Q: The target is dihydroneopterin aldolase from Acidocella sp.

Target sequence: MLKYEASLVLRGLVVSASIGVHDFERENRQRLLIDVELTLANPLRPQRDDISEVLDYRFLHTEIQKLLSAGHYELQETLTHDIARFCLSRPEVTRVSIHTRKPDIYPDVESIGYNLTVEK

Starting minibinder: GEKERDERIAAMAIRKLRAAVALGKEHGLTGPNSFAANLARSYQAYFAKLKDPELKKKVLSVLQELLEEAQ

Modelled complex:
């Protein structure tokens, strides 16, 4: 008997974000990189090769953009938790893992970020 | 070595700054106090401390060009 585990992965989404506690961050947008992994309740092969058989991943990109357009985030942590919340509102999703990061802080650091994993 | 490490750091920083400048221009967020302009100045301060004079000159020249583009 085979055991399946499956996830949808959004990797390396680059967004223009109004985020951070410093004055120049409040006055300006900066790059933010976002990875999201959604663990699926149904990991099985679709019975038909049709989009109706699977979780359509397009909502993820849309909802992230909505959050970022709604106003300024002081903390990466707050944004990341808000992303987790809407992901887990989907019955198809049992766990979400999110990595957000600011690449444009220190020249000798690739990025500084936050990881969050939440399971129902 | 140290020179190769500095070259890798400089290449990474310049790549990131170019992306920041491009994003700022795309959204009309340019000027002397823009995010990209502040970032460029921060990078200039960091790379002014490079020991290799040829690498320093190359890196600071690119950073100055990007600072001007961000403004």
């Amino acid at each position: 008997m085979l055991k399946y585990e499956a996830s949808l992965v959004l990797r390396g989404l680059v967004v223009s974000a109004s985020i951070g506690v410093h004055d120049f961050e409040r006055e300006n947008r900066q790059r933010l990189l976002i990875d999201v992994e959604l663990t699926l309740a149904n990991p099985l092969r679709p019975q038909r090769d049709d989009i109706s058989e699977v979780l359509d991943y397009r909502f993820l990109h849309t909802e992230i953009q909505k959050l970022l357009s709604a106003g300024h985030y002081e903390l990466q942590e707050t944004l990341t938790h808000d992303i987790a919340r809407f992901c887990l509102s989907r019955p198809e999703v049992t766990r979400v893992s999110i990595h957000t990061r600011k690449p444009d802080i220190y020249p000798d650091v690739e990025s500084i970020g936050y990881n969050l994993t939440v399971e129902k | 070595g140290e020179k190769e490490r500095d070259e890798r750091i400089a290449a990474m920083a310049i790549r990131k700054l170019r992306a920041a400048v491009a994003l700022g221009k795309e959204h009309g967020l340019t000027g002397p106090n823009s995010f990209a302009a502040n970032l460029a100045r921060s990078y200039q301060a960091y790379f002014a401390k490079l020991k290799d004079p040829e690498l320093k000159k190359k890196v600071l020249s690119v950073l100055q060009e990007l600072l001007e583009e961000a403004q």

A: All structures and changes in binding here are a computational model's predictions, not measurements.

Q: The first mutant is L39W. Leu39, in the binder's second helix, rests against the target's Asp104. What happens?

A: It ranks far higher and becomes the running best. Trp39 reaches the target's Phe24, Gln30, Asp104 and Ile105 and hydrogen-bonds to the backbone of its Arg29, while binder Asn38 gains a hydrogen bond to target Asn28. The broad indole probably fills space that leucine leaves empty, and adds a hydrogen-bond donor.

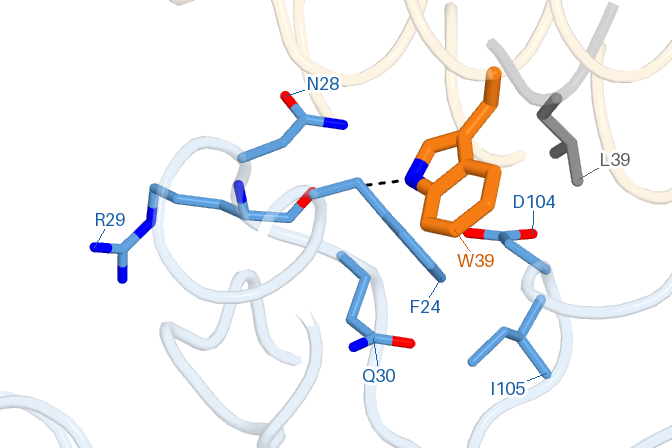
L39W near target Phe24, Gln30, Asp104 and Ile105, with the old side chain gray, the new one orange and target residues blue. These views use one predicted model apiece and draw its polar contacts as dashes; some don't hold up in repeat predictions, and the text doesn't count them.

Q: What about A20Q? Ala20, in the first helix, only grazes the target's Arg31 and Asp104.

A: This ranks far lower, with no reliable placement on the target. Glutamine may be too long for the gap.

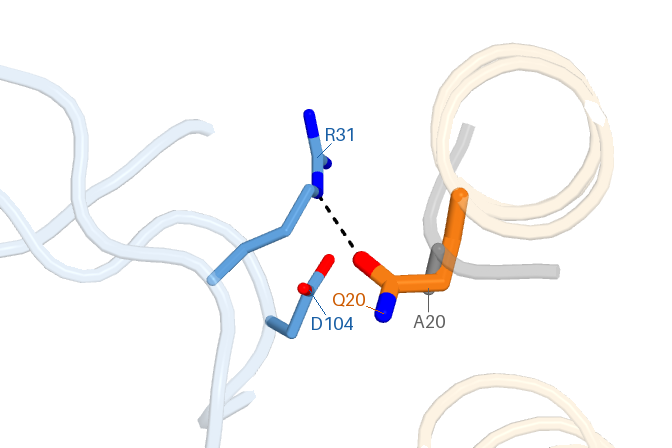
A20Q with target Arg31 and Asp104.

Q: In K16L/F35I, first-helix Lys16 hydrogen-bonds to the target backbone at Pro103, Tyr106, Val109 and Glu110. Second-helix Phe35 touches target Arg29, and its backbone bonds to Asn28.

A: The pair ranks far lower, and its binding position is uncertain. Leucine lacks the amino group that likely ties those backbone carbonyls together, though Ile35 may share the blame.

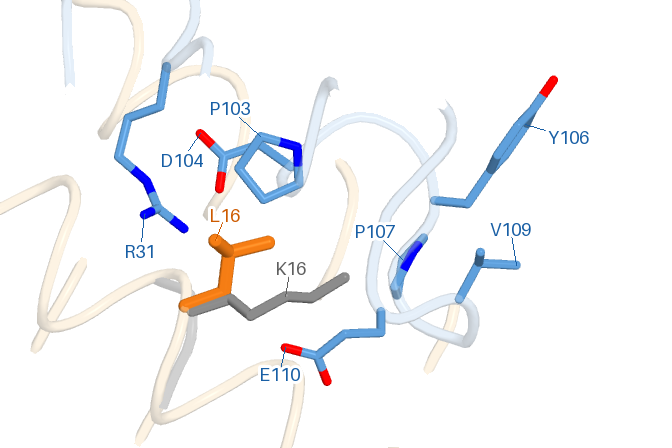
K16L, laid onto the earlier design's pose, with target Pro103, Tyr106, Val109 and Glu110.

Q: And Y43N/Y46D, in the second helix? Both tyrosines touch target Pro107; Tyr43 hydrogen-bonds to the Asp104 backbone and Tyr46 to Asp108.

A: It ranks far lower, without a dependable pose. Two rings covering the proline disappear, and the target's Asp108 may repel the new aspartate. The effects can't be separated.

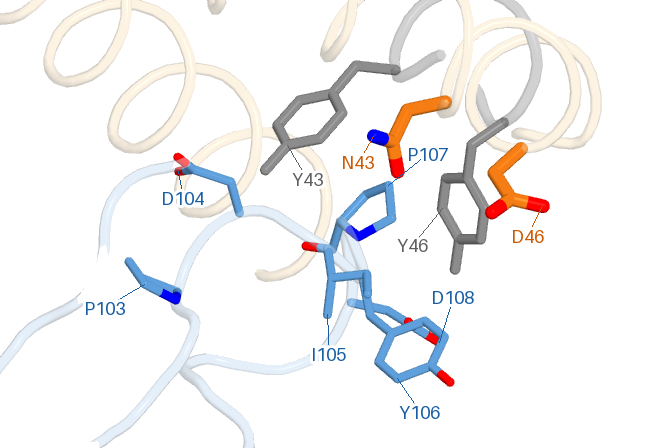
Y43N/Y46D, laid onto the earlier design's pose, with target Asp104, Pro107 and Asp108.

Q: K16R/F35Y returns to the lysine bonded to the target's loop and the phenylalanine beside its Arg29. How does it fare?

A: Far lower again, and the model can't settle on a complex. Arginine keeps the charge, but its broad tip may not fit where lysine's does. Tyrosine's added hydroxyl could also be responsible.

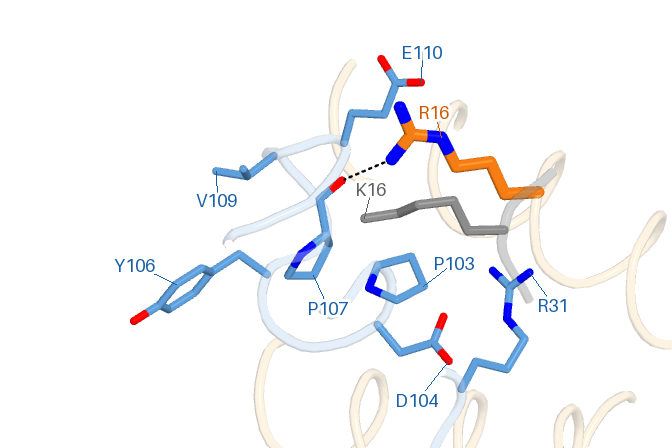
K16R with target Pro103, Tyr106, Val109 and Glu110.

Q: Next is N38D/Y43F. Second-helix Asn38 touches and hydrogen-bonds to target Asn28, while Tyr43 bonds to the Asp104 backbone and meets Pro107.

A: The mutant ranks far lower, with its placement in doubt. Phenylalanine lacks the hydroxyl for that backbone bond, and aspartate adds a charge; either might matter.

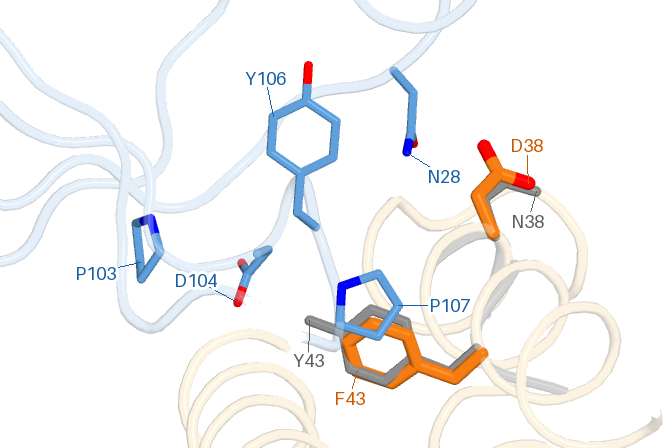
N38D/Y43F, laid onto the earlier design's pose, with target Asn28, Asp104 and Pro107.

Q: What does A20N do to the alanine that brushes target Arg31 and Asp104?

A: It ranks about the same, so the running best stays. Asn20 hydrogen-bonds to both, but binder Ala13 and Lys16 lose some contacts, perhaps cancelling the gain. The gap seems to tolerate asparagine, which is shorter than glutamine.

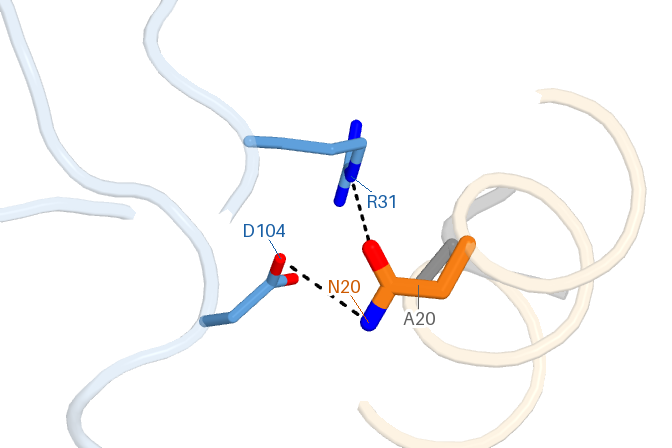
A20N with target Arg31 and Asp104.

Q: And N38D alone, at the contact with target Asn28?

A: That ranks far lower. Asp38 still hydrogen-bonds to Asn28 but no longer nestles against it, and binder Tyr43 loses some contact with target Asp104. Negative charge may be unwelcome here. This change could suffice to explain the N38D/Y43F result, leaving Y43F unresolved.

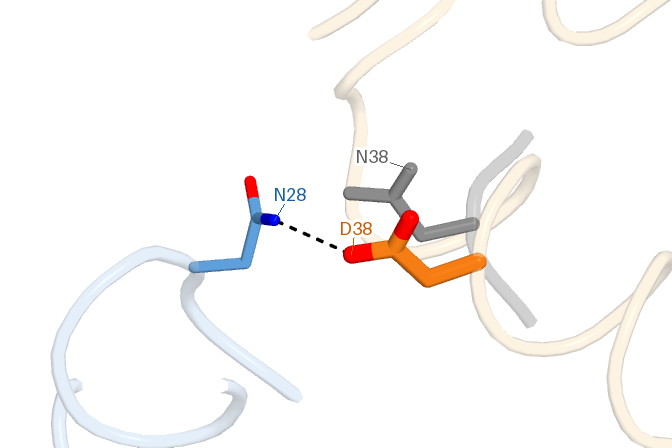
N38D with target Asn28.

Q: F35M/F47L replaces two second-helix rings, Phe35 by target Arg29 and Phe47 against target Pro107.

A: It ranks lower. Met35 finds the target's Phe24, Glu25, Asn28 and Gln30, but Leu47 makes no lasting contact and binder Asn38 lets go of Asn28. Those losses plausibly outweigh the gains.

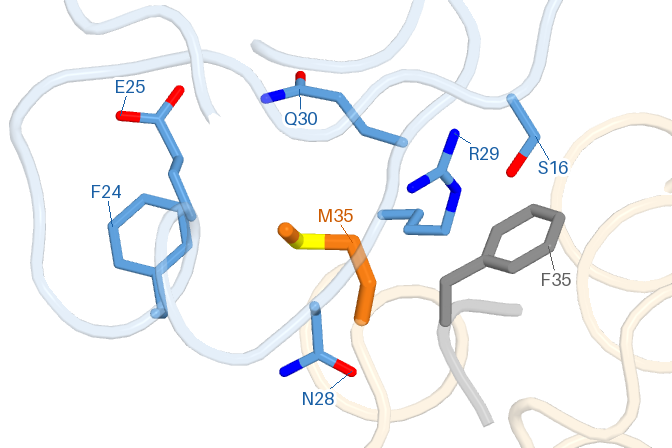
F35M with target Phe24, Glu25, Asn28, Arg29 and Gln30.

Q: How about A19E/S42R? First-helix Ala19 just reaches target Arg31, and second-helix Ser42 has no consistent partner.

A: This one ranks higher and is the new running best. Glu19 forms a salt bridge with Arg31, while Arg42 and binder Asn38 now meet target Phe24. Both longer side chains reach suitable partners, an opposite charge and an aromatic ring, so either could be helping.

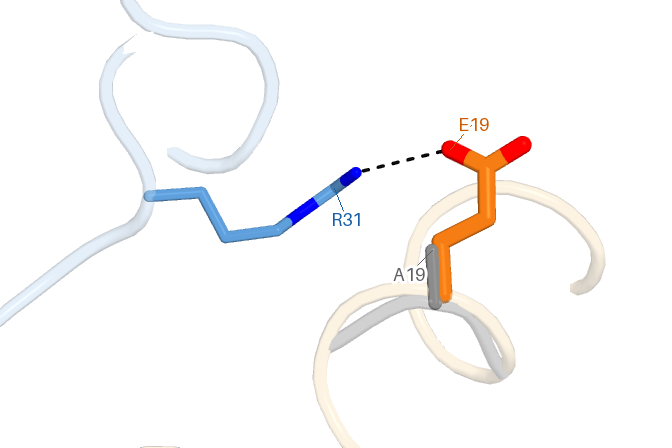
A19E with target Arg31.

Q: R15N/K16I alters neighbors in the first helix. Arg15 forms a salt bridge with target Glu110, and Lys16 bonds to the backbone at Pro103, Tyr106 and Val109.

A: The ranking falls far lower, and no convincing pose emerges. Two positive charges vanish beside an acidic loop, a likely cause. Every Lys16 replacement so far fares badly, though always alongside another change.

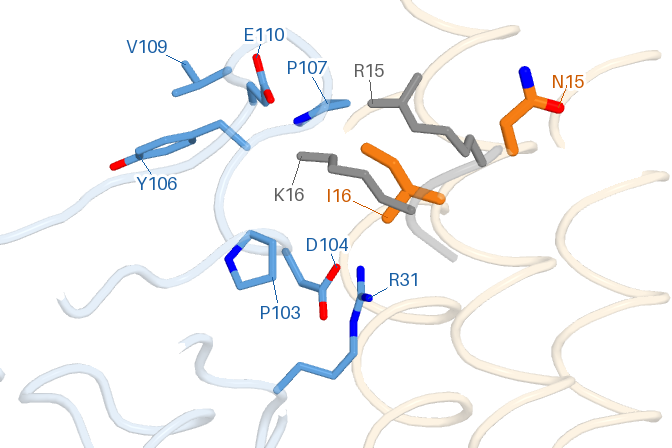
R15N/K16I with target Pro103, Tyr106, Val109 and Glu110.

Q: What of L29R? The binder's Leu29, in the loop between its helices, lightly touches target Ser16.

A: It ranks level with the running best and isn't kept. The new arginine lies against the target's own Arg29, where repulsion may offset the added contact.

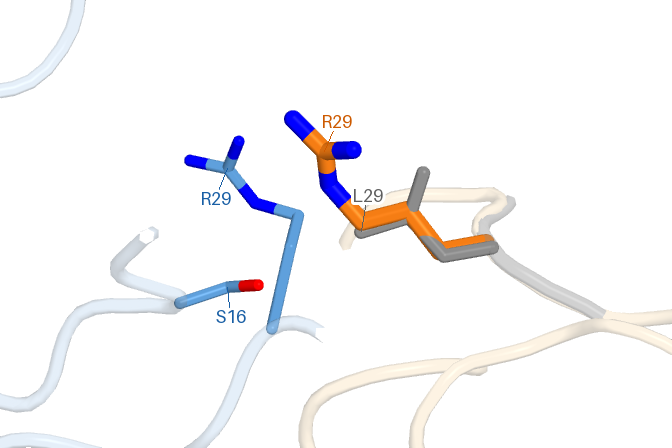
L29R with target Ser16 and Arg29.

Q: L23K changes a first-helix leucine that sits on the target's strand residues Val14, Ser16 and Arg31.

A: It ranks far lower. Lys23 keeps only Val14, and binder Lys16, Phe35 and Asn38 each lose a contact. A positive charge near target Arg31 probably suits this patch less than a nonpolar group does.

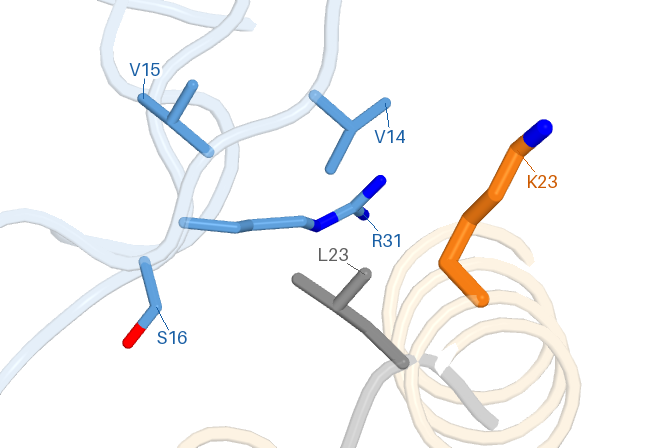
L23K with target Val14, Val15, Ser16 and Arg31.

Q: And A13M/R42S? First-helix Ala13 lies against target Pro107, and Arg42 against target Phe24.

A: The result is a far lower ranking and no trustworthy pose. Earlier designs dock with Ser42, so crowding by Met13 is a suspect, though it isn't tested alone.

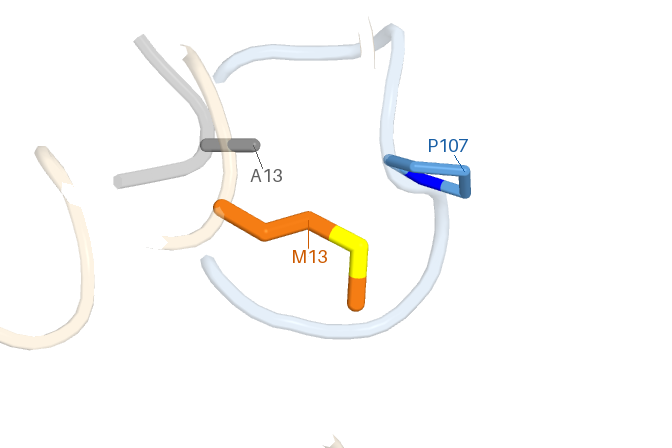
A13M with target Pro107.

Q: L23F/L29E replaces the leucine on target Val14, Ser16 and Arg31, and the loop leucine that skims Ser16.

A: It ranks higher and takes over as the running best. Phe23 keeps those contacts and adds target Val15, while Glu29 hydrogen-bonds to Ser16. The ring likely covers the strands more fully, and glutamate may suit a surface bearing arginines, but the credit can't be divided.

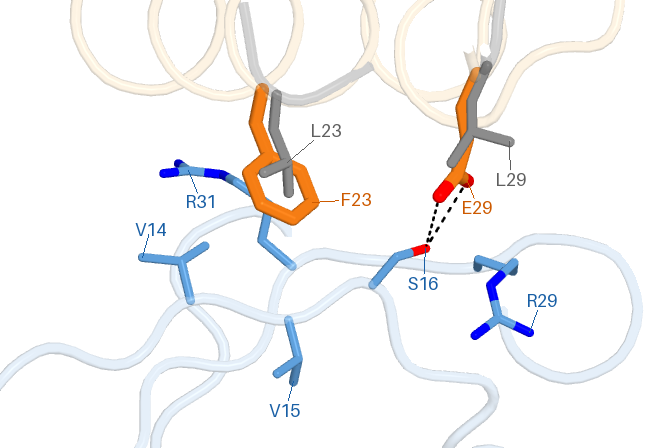
L23F/L29E with target Val14, Val15, Ser16, Arg29 and Arg31.

Q: In I9V/F47A, first-helix Ile9 touches target Asp108, and Phe47 touches target Pro107. What follows?

A: This mutant ranks far lower. Val9 still meets Asp108, but Ala47 falls short of the target, and binder Asn38 loses its hydrogen bond to Asn28. Binder Glu29 gains a salt bridge to target Arg29, evidently not enough. As with Leu47, uncovering Pro107 may be costly, though neither change is isolated.

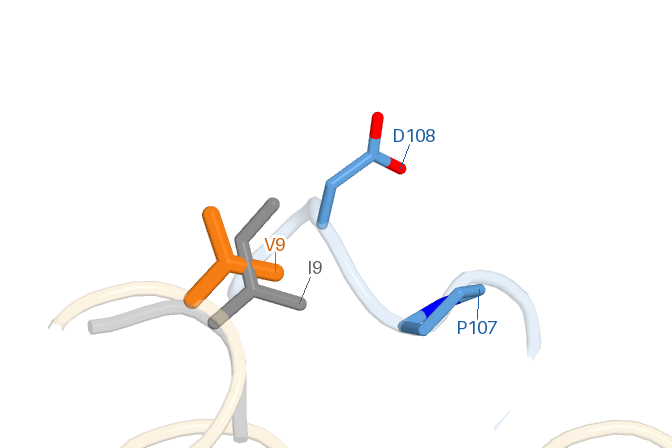
I9V with target Pro107 and Asp108.

Q: Which design is best overall?

A: The one carrying A19E/L23F/L29E/L39W/S42R, which ranks far higher than the start and has a confidently predicted interface.

Its sequence: GEKERDERIAAMAIRKLREAVAFGKEHGETGPNSFAANWARRYQAYFAKLKDPELKKKVLSVLQELLEEAQ

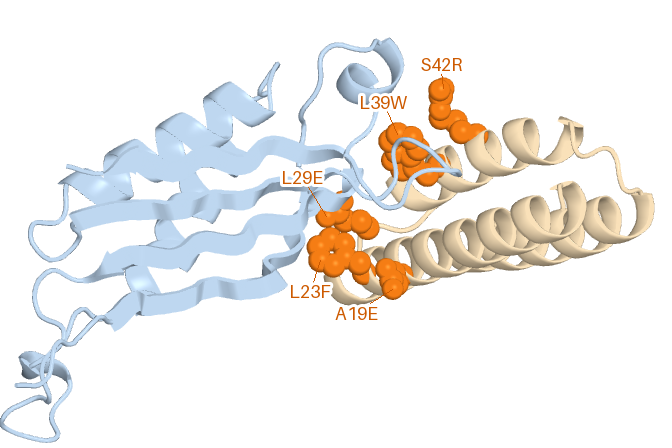
The final complex, with the target pale blue, the binder pale orange and side chains that differ from the start as orange spheres.

Q: What does this target want from a binder?

A: The predictions favor tryptophan at binder position 39, bridging the target's Phe24, Gln30, Asp104 and Ile105, which is the clearest single gain. Beside it they favor neutral Asn38 against target Asn28.

Along the target's loop from Pro103 to Glu110, they favor keeping the binder's Lys16 for backbone hydrogen bonds, Arg15 for its salt bridge, and Tyr43, Tyr46, Phe47 and small Ala13 around the target's Pro107. That evidence comes from paired changes, as does the case for keeping Phe35.

On the target's strands, they favor a large nonpolar side chain at binder position 23, with Glu19 paired to target Arg31 and Glu29 to target Ser16. Binder Arg42 adds contact with target Phe24. These gains also come in pairs.

The clearest things to avoid in the binder are lysine at 23, aspartate at 38 and glutamine at 20. Replacing Lys16, even with arginine, or removing the rings around target Pro107 also looks risky for predicted binding.